# Shaping a Nanobody Against an Archaeal Thioredoxin

The surface that this nanobody covers on an archaeal thioredoxin consists mostly of loops, with a few helical residues at its margins. It offers a tryptophan beside a cysteine and a proline, a pair of acidic side chains, and stretches of backbone available for hydrogen bonding.

Target sequence: MSSELEEIRQKKMQELIKTTSSTQSGGNGFPSAPVVVTDENFEETIKKYPNVVVDCWAPWCGPCRTLSPTIDAMAKDYTGKVVFTKLNTDENINVASKFRIMSIPTLLYFKNGSLVDKTVGALPRPMLESQLKKHLA

Starting nanobody: QWQLVESGGGLVQAGGSLRLSCTASGFTVSRTHNGWYRQTAGNEREWVAFIETSGKTRYADSVKGRFTISRDNAKNTVYLQMNSLKPEDTAVYYCAAAVEFEGYVTYYWGQGTPVTVSS

Co-folded model of the target and the binder:
């Protein structure tokens, strides 16, 4: 009786996951545009993909807006290799505190769920790619 | 040397009001984006209110209609007017200033001012 109830709960959970996860995907589930991350989904997101870049930004931040088109373009160009994400630091102060984000924009570079690099400022794309490629095997 | 100093915290009865101040030295608040944050005992810090250099304001849902952020450029001071206070507003309140440099923005934080709302 309790085993049967648990089985029903597991099926409902898996159906919910399938329904909610079928949006915002490019091709076989690899994002081709930046993914929004929050205090709630941050840890799950950085562990889901082998290479994740987190763009820490805020809506009022001029340099962050200057960098945004570059991040969007790189998310598209690195589809299948690197997932780019965006974290609004106004609304997600706990991730920002955990990584001691004192300046924005800041890019956090994750490999297999671990922070491996960090860049600060609206840097030109060639400089960002140079840092990123150090971590692509 | 630059810094932010909060004042105006204290003990207040539920339903009461307090006005927090955050005075900057070493830089001008008119050229910064300013925010208030709070931290309750045993919990993570949360955002409360923000004011942009343009004067545009934003508030957390939990404080909308009760709290008002403002800036007095002549006094180099940012304020948080807190009305209709509730016991759940009890926290240490921190102000922050976001100062723009070429290509990036840097956050600076005050030391915090405690607020206790008694029922």

Every structure and binding outcome here is a computed prediction, not an experimental measurement. Residues are numbered sequentially along each chain rather than by an antibody scheme. The binder's three variable loops are CDR1, CDR2 and CDR3. Each mutant is made from, and compared with, the current lead, which is initially the starting nanobody.

## The CDR3 backbone pairing and the CDR2 flank

Binder Thr106, in CDR3, forms a hydrogen bond with target Ser103. With the replacement Thr106Asn, the mutant ranks about level with the current lead, so threonine stays. Asparagine makes the same bond and binder Val105 gains contact with target Ile104, but neither brings a clear advantage.

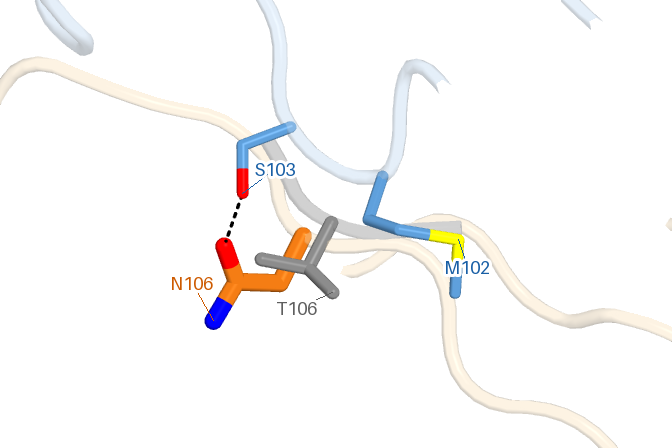
Thr106Asn is shown near target Met102 and Ser103, with the old side chain gray, the new one orange and target residues blue. Only one of the repeated predictions is pictured each time, with dashes for its possible hydrogen bonds; the description keeps to bonds found in a majority of the models.

Gly103Thr adds a side chain to a CDR3 residue whose backbone hydrogen-bonds to that of target Ala122. This mutant ranks higher and becomes the current lead. The bond is unchanged, so contacts do not explain the gain. Threonine is less flexible than glycine and may help hold the loop in shape.

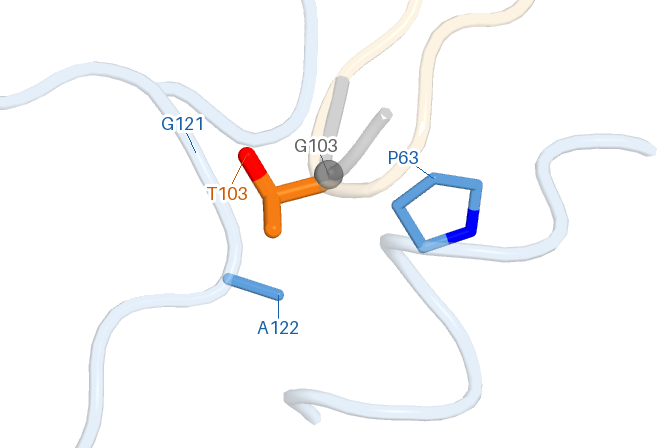
Gly103Thr is shown with target Pro63, Gly121 and Ala122.

In CDR2, Arg58 forms a salt bridge with target Asp90. Arg58Tyr ranks lower. The tyrosine lies against target Trp60, and binder Trp47 now meets Asp90, but these contacts apparently cannot make up for the lost charge pair.

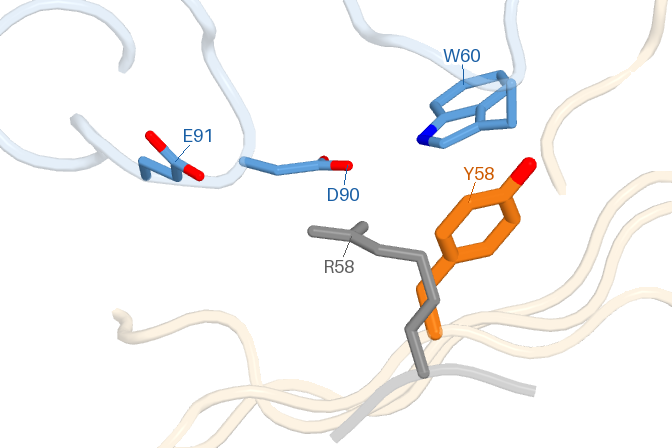
Arg58Tyr appears beside target Trp60, Asp90 and Glu91.

Phe101Tyr and Thr106Ser together alter a CDR3 residue that grazes target Pro63 and the one that bonds to target Ser103. The ranking is essentially unchanged, and neither is kept. Both contacts persist, suggesting that several small polar side chains can serve at binder position 106.

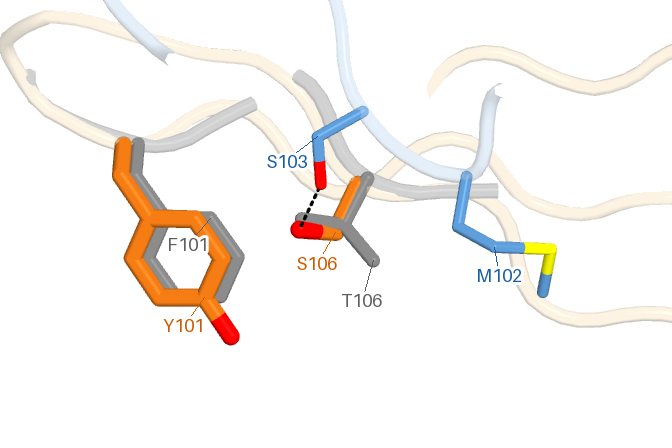
Thr106Ser and Phe101Tyr are shown with target Met102 and Ser103.

Glu52Met removes the charge from a CDR2 side chain resting against target Trp60. The result is a lower rank. Methionine still touches the ring, so the contacts offer no clear cause; a more hydrophobic neighbor for tryptophan is evidently not always preferred.

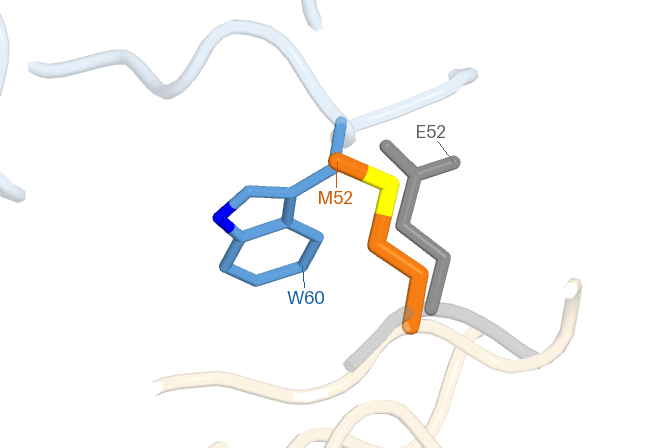
Glu52Met appears next to target Trp60.

## Around the target's tryptophan and proline

Glu100 in CDR3 leans on target Pro63. The Glu100Ile mutant ranks below the current lead. Isoleucine makes no lasting contact with the target, perhaps because its shorter, branched side chain cannot reach the proline.

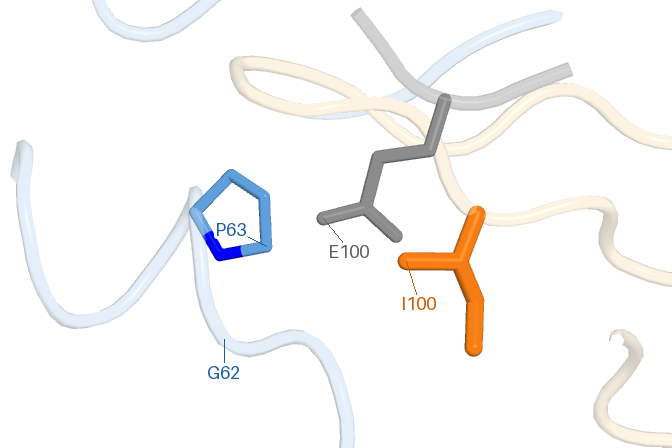
Glu100Ile is shown with target Gly62 and Pro63.

Phe50Val and Phe101Leu remove two aromatic rings, one in CDR2 against target Trp60 and one in CDR3 just brushing target Pro63. The pair ranks lower. Val50 has no stable target contact, whereas Leu101 keeps the marginal one. Lost packing at binder position 50 is the likelier cause, although the replacements are not tested separately.

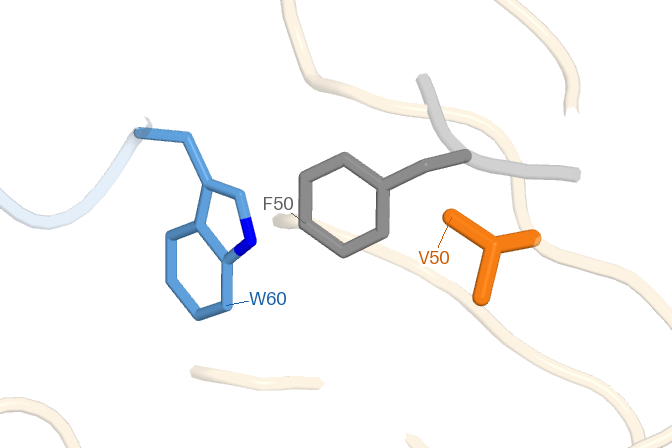
Phe50Val appears beside target Trp60.

His33Glu puts an acid in CDR1 where the histidine ring meets target Trp60. This mutant ranks far lower, and no reliable binding arrangement is predicted. A flexible, charged side chain is probably a poor substitute for a flat ring at this spot.

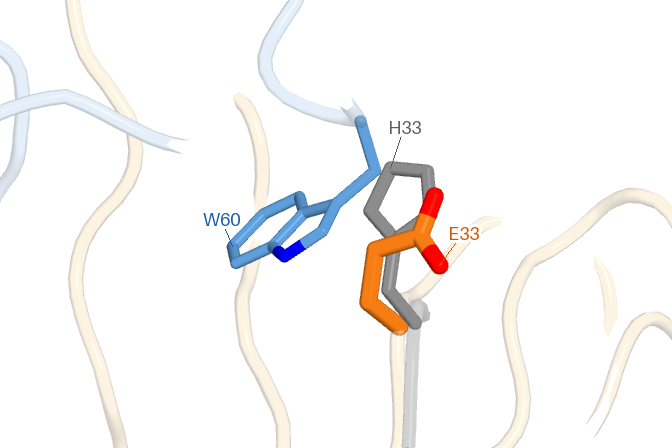
His33Glu is shown with target Trp60.

Tyr107 in CDR3 contacts target Trp60, Met102 and Ile104, and pairs with the Met102 backbone. Tyr107His lowers the ranking. Histidine keeps the backbone bond and touches Trp60 and Ile104, but loses the packing against Met102. The smaller ring seems to fill the site less well, even though binder Arg58 gains a salt bridge to target Glu91.

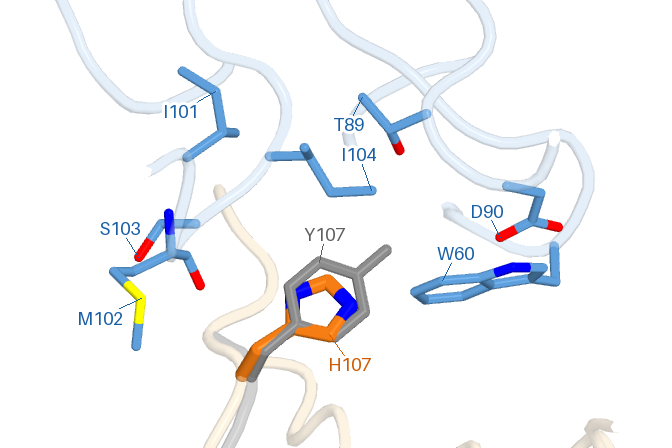
Tyr107His is shown among target Trp60, Thr89, Asp90 and Ile101 through Ile104.

His33Tyr enlarges the CDR1 ring against target Trp60, while Thr103Gly restores glycine where CDR3 bonds to target Ala122. Together they rank far lower, with no dependable model of the complex. Undoing the earlier gain probably contributes. However, the starting design docks with that glycine, so the tyrosine may also fit poorly.

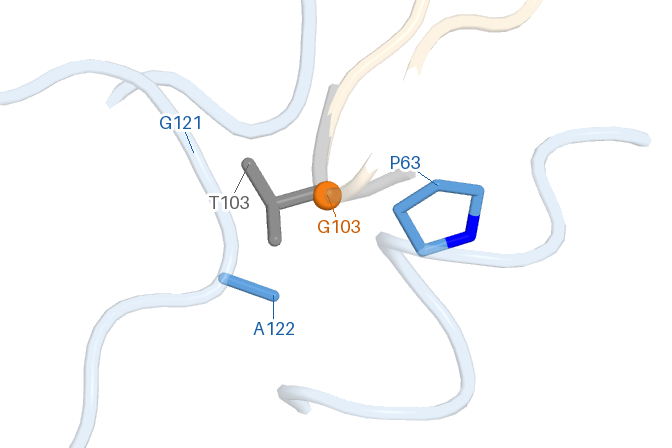
Thr103Gly appears with target Pro63, Gly121 and Ala122.

Val105 in CDR3 nestles against target Trp60, Cys61 and Pro63, and its backbone bonds to that of target Ile104. Val105Glu ranks far below the current lead, and the binder cannot be placed with confidence. The likely reason is the cost of burying a carboxylate among nonpolar groups.

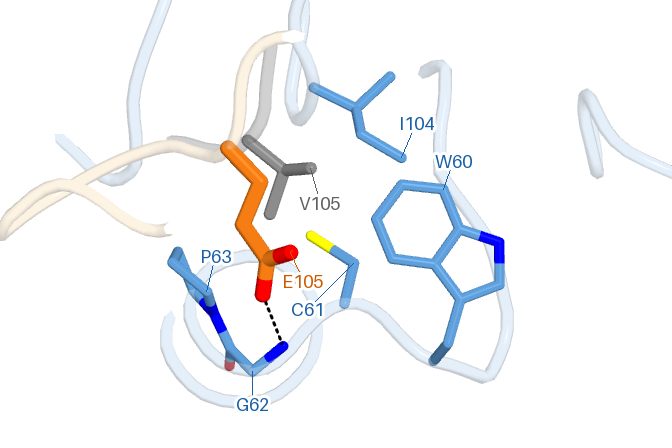
Val105Glu is shown with target Trp60 through Pro63 and Ile104.

Glu102Asp shortens a CDR3 side chain that only skims target Pro63. The rank hardly moves, and glutamate is retained. Aspartate is equally peripheral, which may explain why length matters little here.

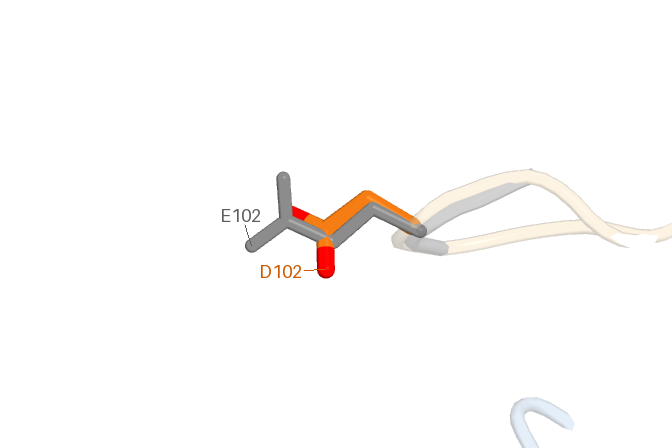
Glu102Asp is shown with no target residue close enough to draw.

Phe101Tyr, at the fringe of target Pro63, is now combined with Val105Tyr, at the site formed by target Trp60, Cys61 and Pro63. This mutant ranks lower. Both tyrosines keep their predecessors' contacts, but binder Glu100 loses its hold on Pro63. Since Phe101Tyr was tolerated in an earlier pair, crowding by Tyr105 is the more plausible cause.

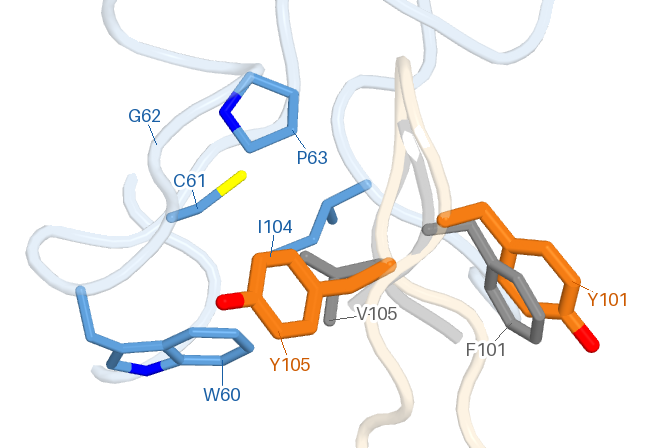
Val105Tyr and Phe101Tyr appear with target Trp60 through Pro63 and Ile104.

His33Ile exchanges the CDR1 ring beside target Trp60 for a branched hydrocarbon. A far lower ranking follows, and the predicted placement is uncertain. Hydrophobicity alone appears insufficient at this position, where shape may matter as much.

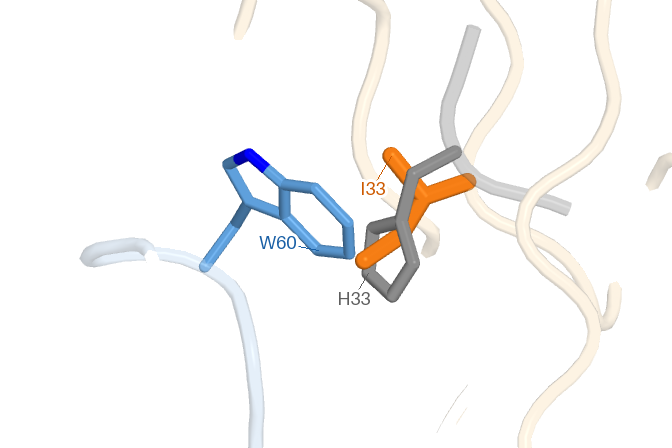
His33Ile is shown beside target Trp60.

Tyr107Met puts a flexible chain in place of the CDR3 ring that touches target Trp60, Met102 and Ile104. It ranks lower than the current lead. Methionine preserves the backbone bond but packs only against Trp60. Binder Thr103 gains contacts with target Gly121 and Ala122, apparently too little to replace the ring's broad coverage.

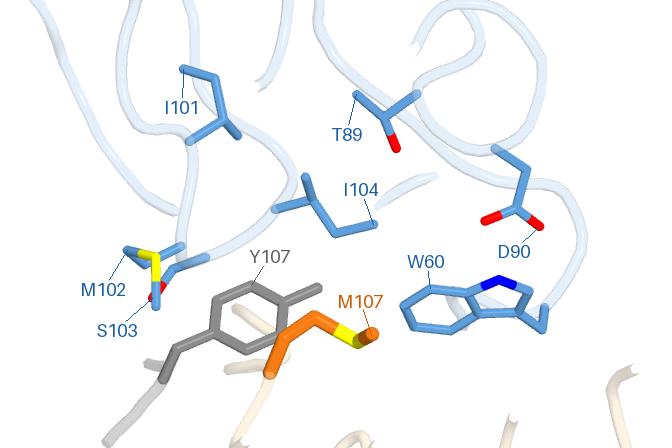
Tyr107Met appears among target Trp60, Thr89, Asp90 and Ile101 through Ile104.

His33Phe changes the CDR1 ring on target Trp60, and Glu102Gly removes the CDR3 side chain grazing target Pro63. The double mutant ranks higher and becomes the current lead. Phe33 still meets Trp60, and Gly102 remains peripheral. Binder Phe50 shifts from target Trp60 to Asp90, binder Trp47 reaches target Ile93, and binder Thr103 meets target Gly121, while binder Val105 loses contact with Pro63.

A flat ring without a hydroxyl at binder position 33 would fit the results with histidine, glutamate, tyrosine and isoleucine as well. Still, glycine may help CDR3 adjust, so neither replacement can take sole credit.

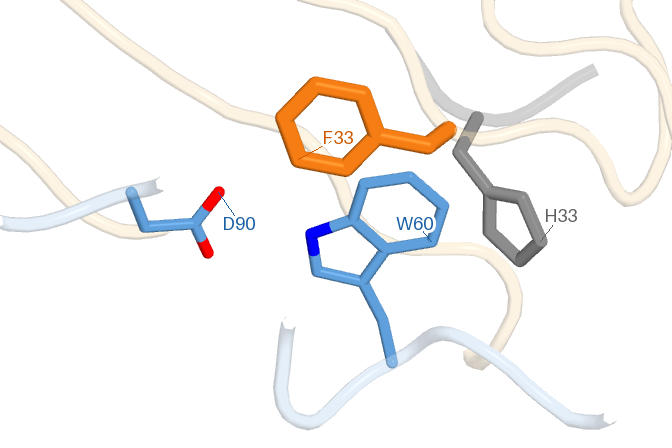
His33Phe is shown with target Trp60 and Asp90.

## The CDR2 periphery and the end of CDR3

Thr57Leu alters a CDR2 residue with no persistent target contact. The mutant ranks far higher and takes over as the current lead. Leucine makes no steady contact either, but others appear: binder Glu44 touches target Asn94, binder Thr53 hydrogen-bonds to the target Trp60 backbone, and binder Arg58 adds a salt bridge to target Glu91. The effect is presumably indirect, perhaps through a change in how CDR2 sits.

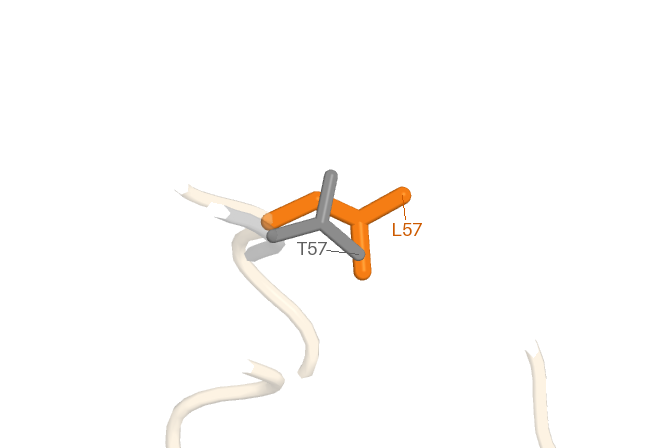
Thr57Leu is shown with no target residue near enough to draw.

Tyr107Phe removes the hydroxyl from a CDR3 residue that now contacts target Trp60 and Ile104 and pairs with the target Met102 backbone. This mutant ranks far lower. Phenylalanine retains all these interactions, so they do not explain the drop. The hydroxyl may have a polar role that they do not capture.

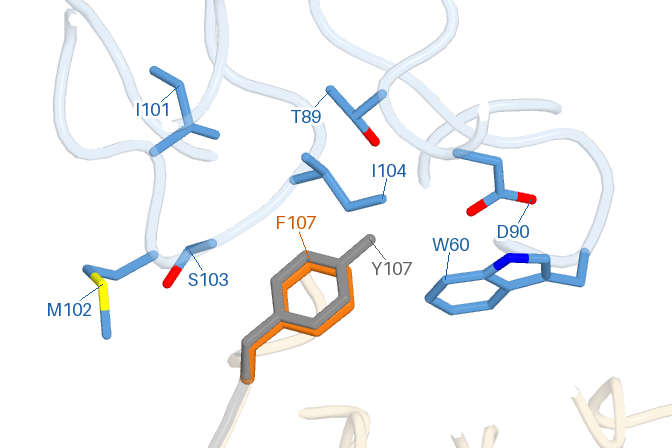
Tyr107Phe is shown among target Trp60, Thr89, Asp90 and Ile101 through Ile104.

## The interface as a whole

The best design carries His33Phe, Thr57Leu, Glu102Gly and Gly103Thr. It ranks far higher than the starting nanobody, and its interface is predicted with confidence.

Final sequence: QWQLVESGGGLVQAGGSLRLSCTASGFTVSRTFNGWYRQTAGNEREWVAFIETSGKLRYADSVKGRFTISRDNAKNTVYLQMNSLKPEDTAVYYCAAAVEFGTYVTYYWGQGTPVTVSS

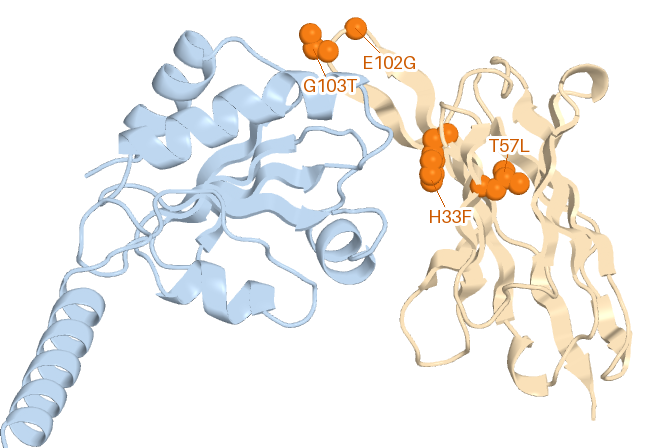
The final complex shows the target in pale blue and the binder in pale orange, with side chains that differ from the start as orange spheres.

The predictions favor a binder that surrounds target Trp60 with closely fitting side chains: phenylalanine or histidine at position 33, a compact valine at 105, and specifically tyrosine at 107. They also favor keeping binder Glu52 against that tryptophan, Glu100 against target Pro63, and probably Phe50.

Binder positions 103, 105 and 107 anchor CDR3 through backbone bonds to target Ala122, Ile104 and Met102, respectively. Within that binder loop, threonine is preferred to glycine at 103, position 106 accepts small hydrogen-bonding side chains, and 101 and 102 appear tolerant. In CDR2, the models favor a positive Arg58 facing target Asp90 and Glu91, with leucine next door at 57.

The changes to avoid, on these predictions, are an acid at binder position 33 or 105, isoleucine at 33, probably tyrosine at either site, loss of the charge at 58, and even a conservative replacement of Tyr107.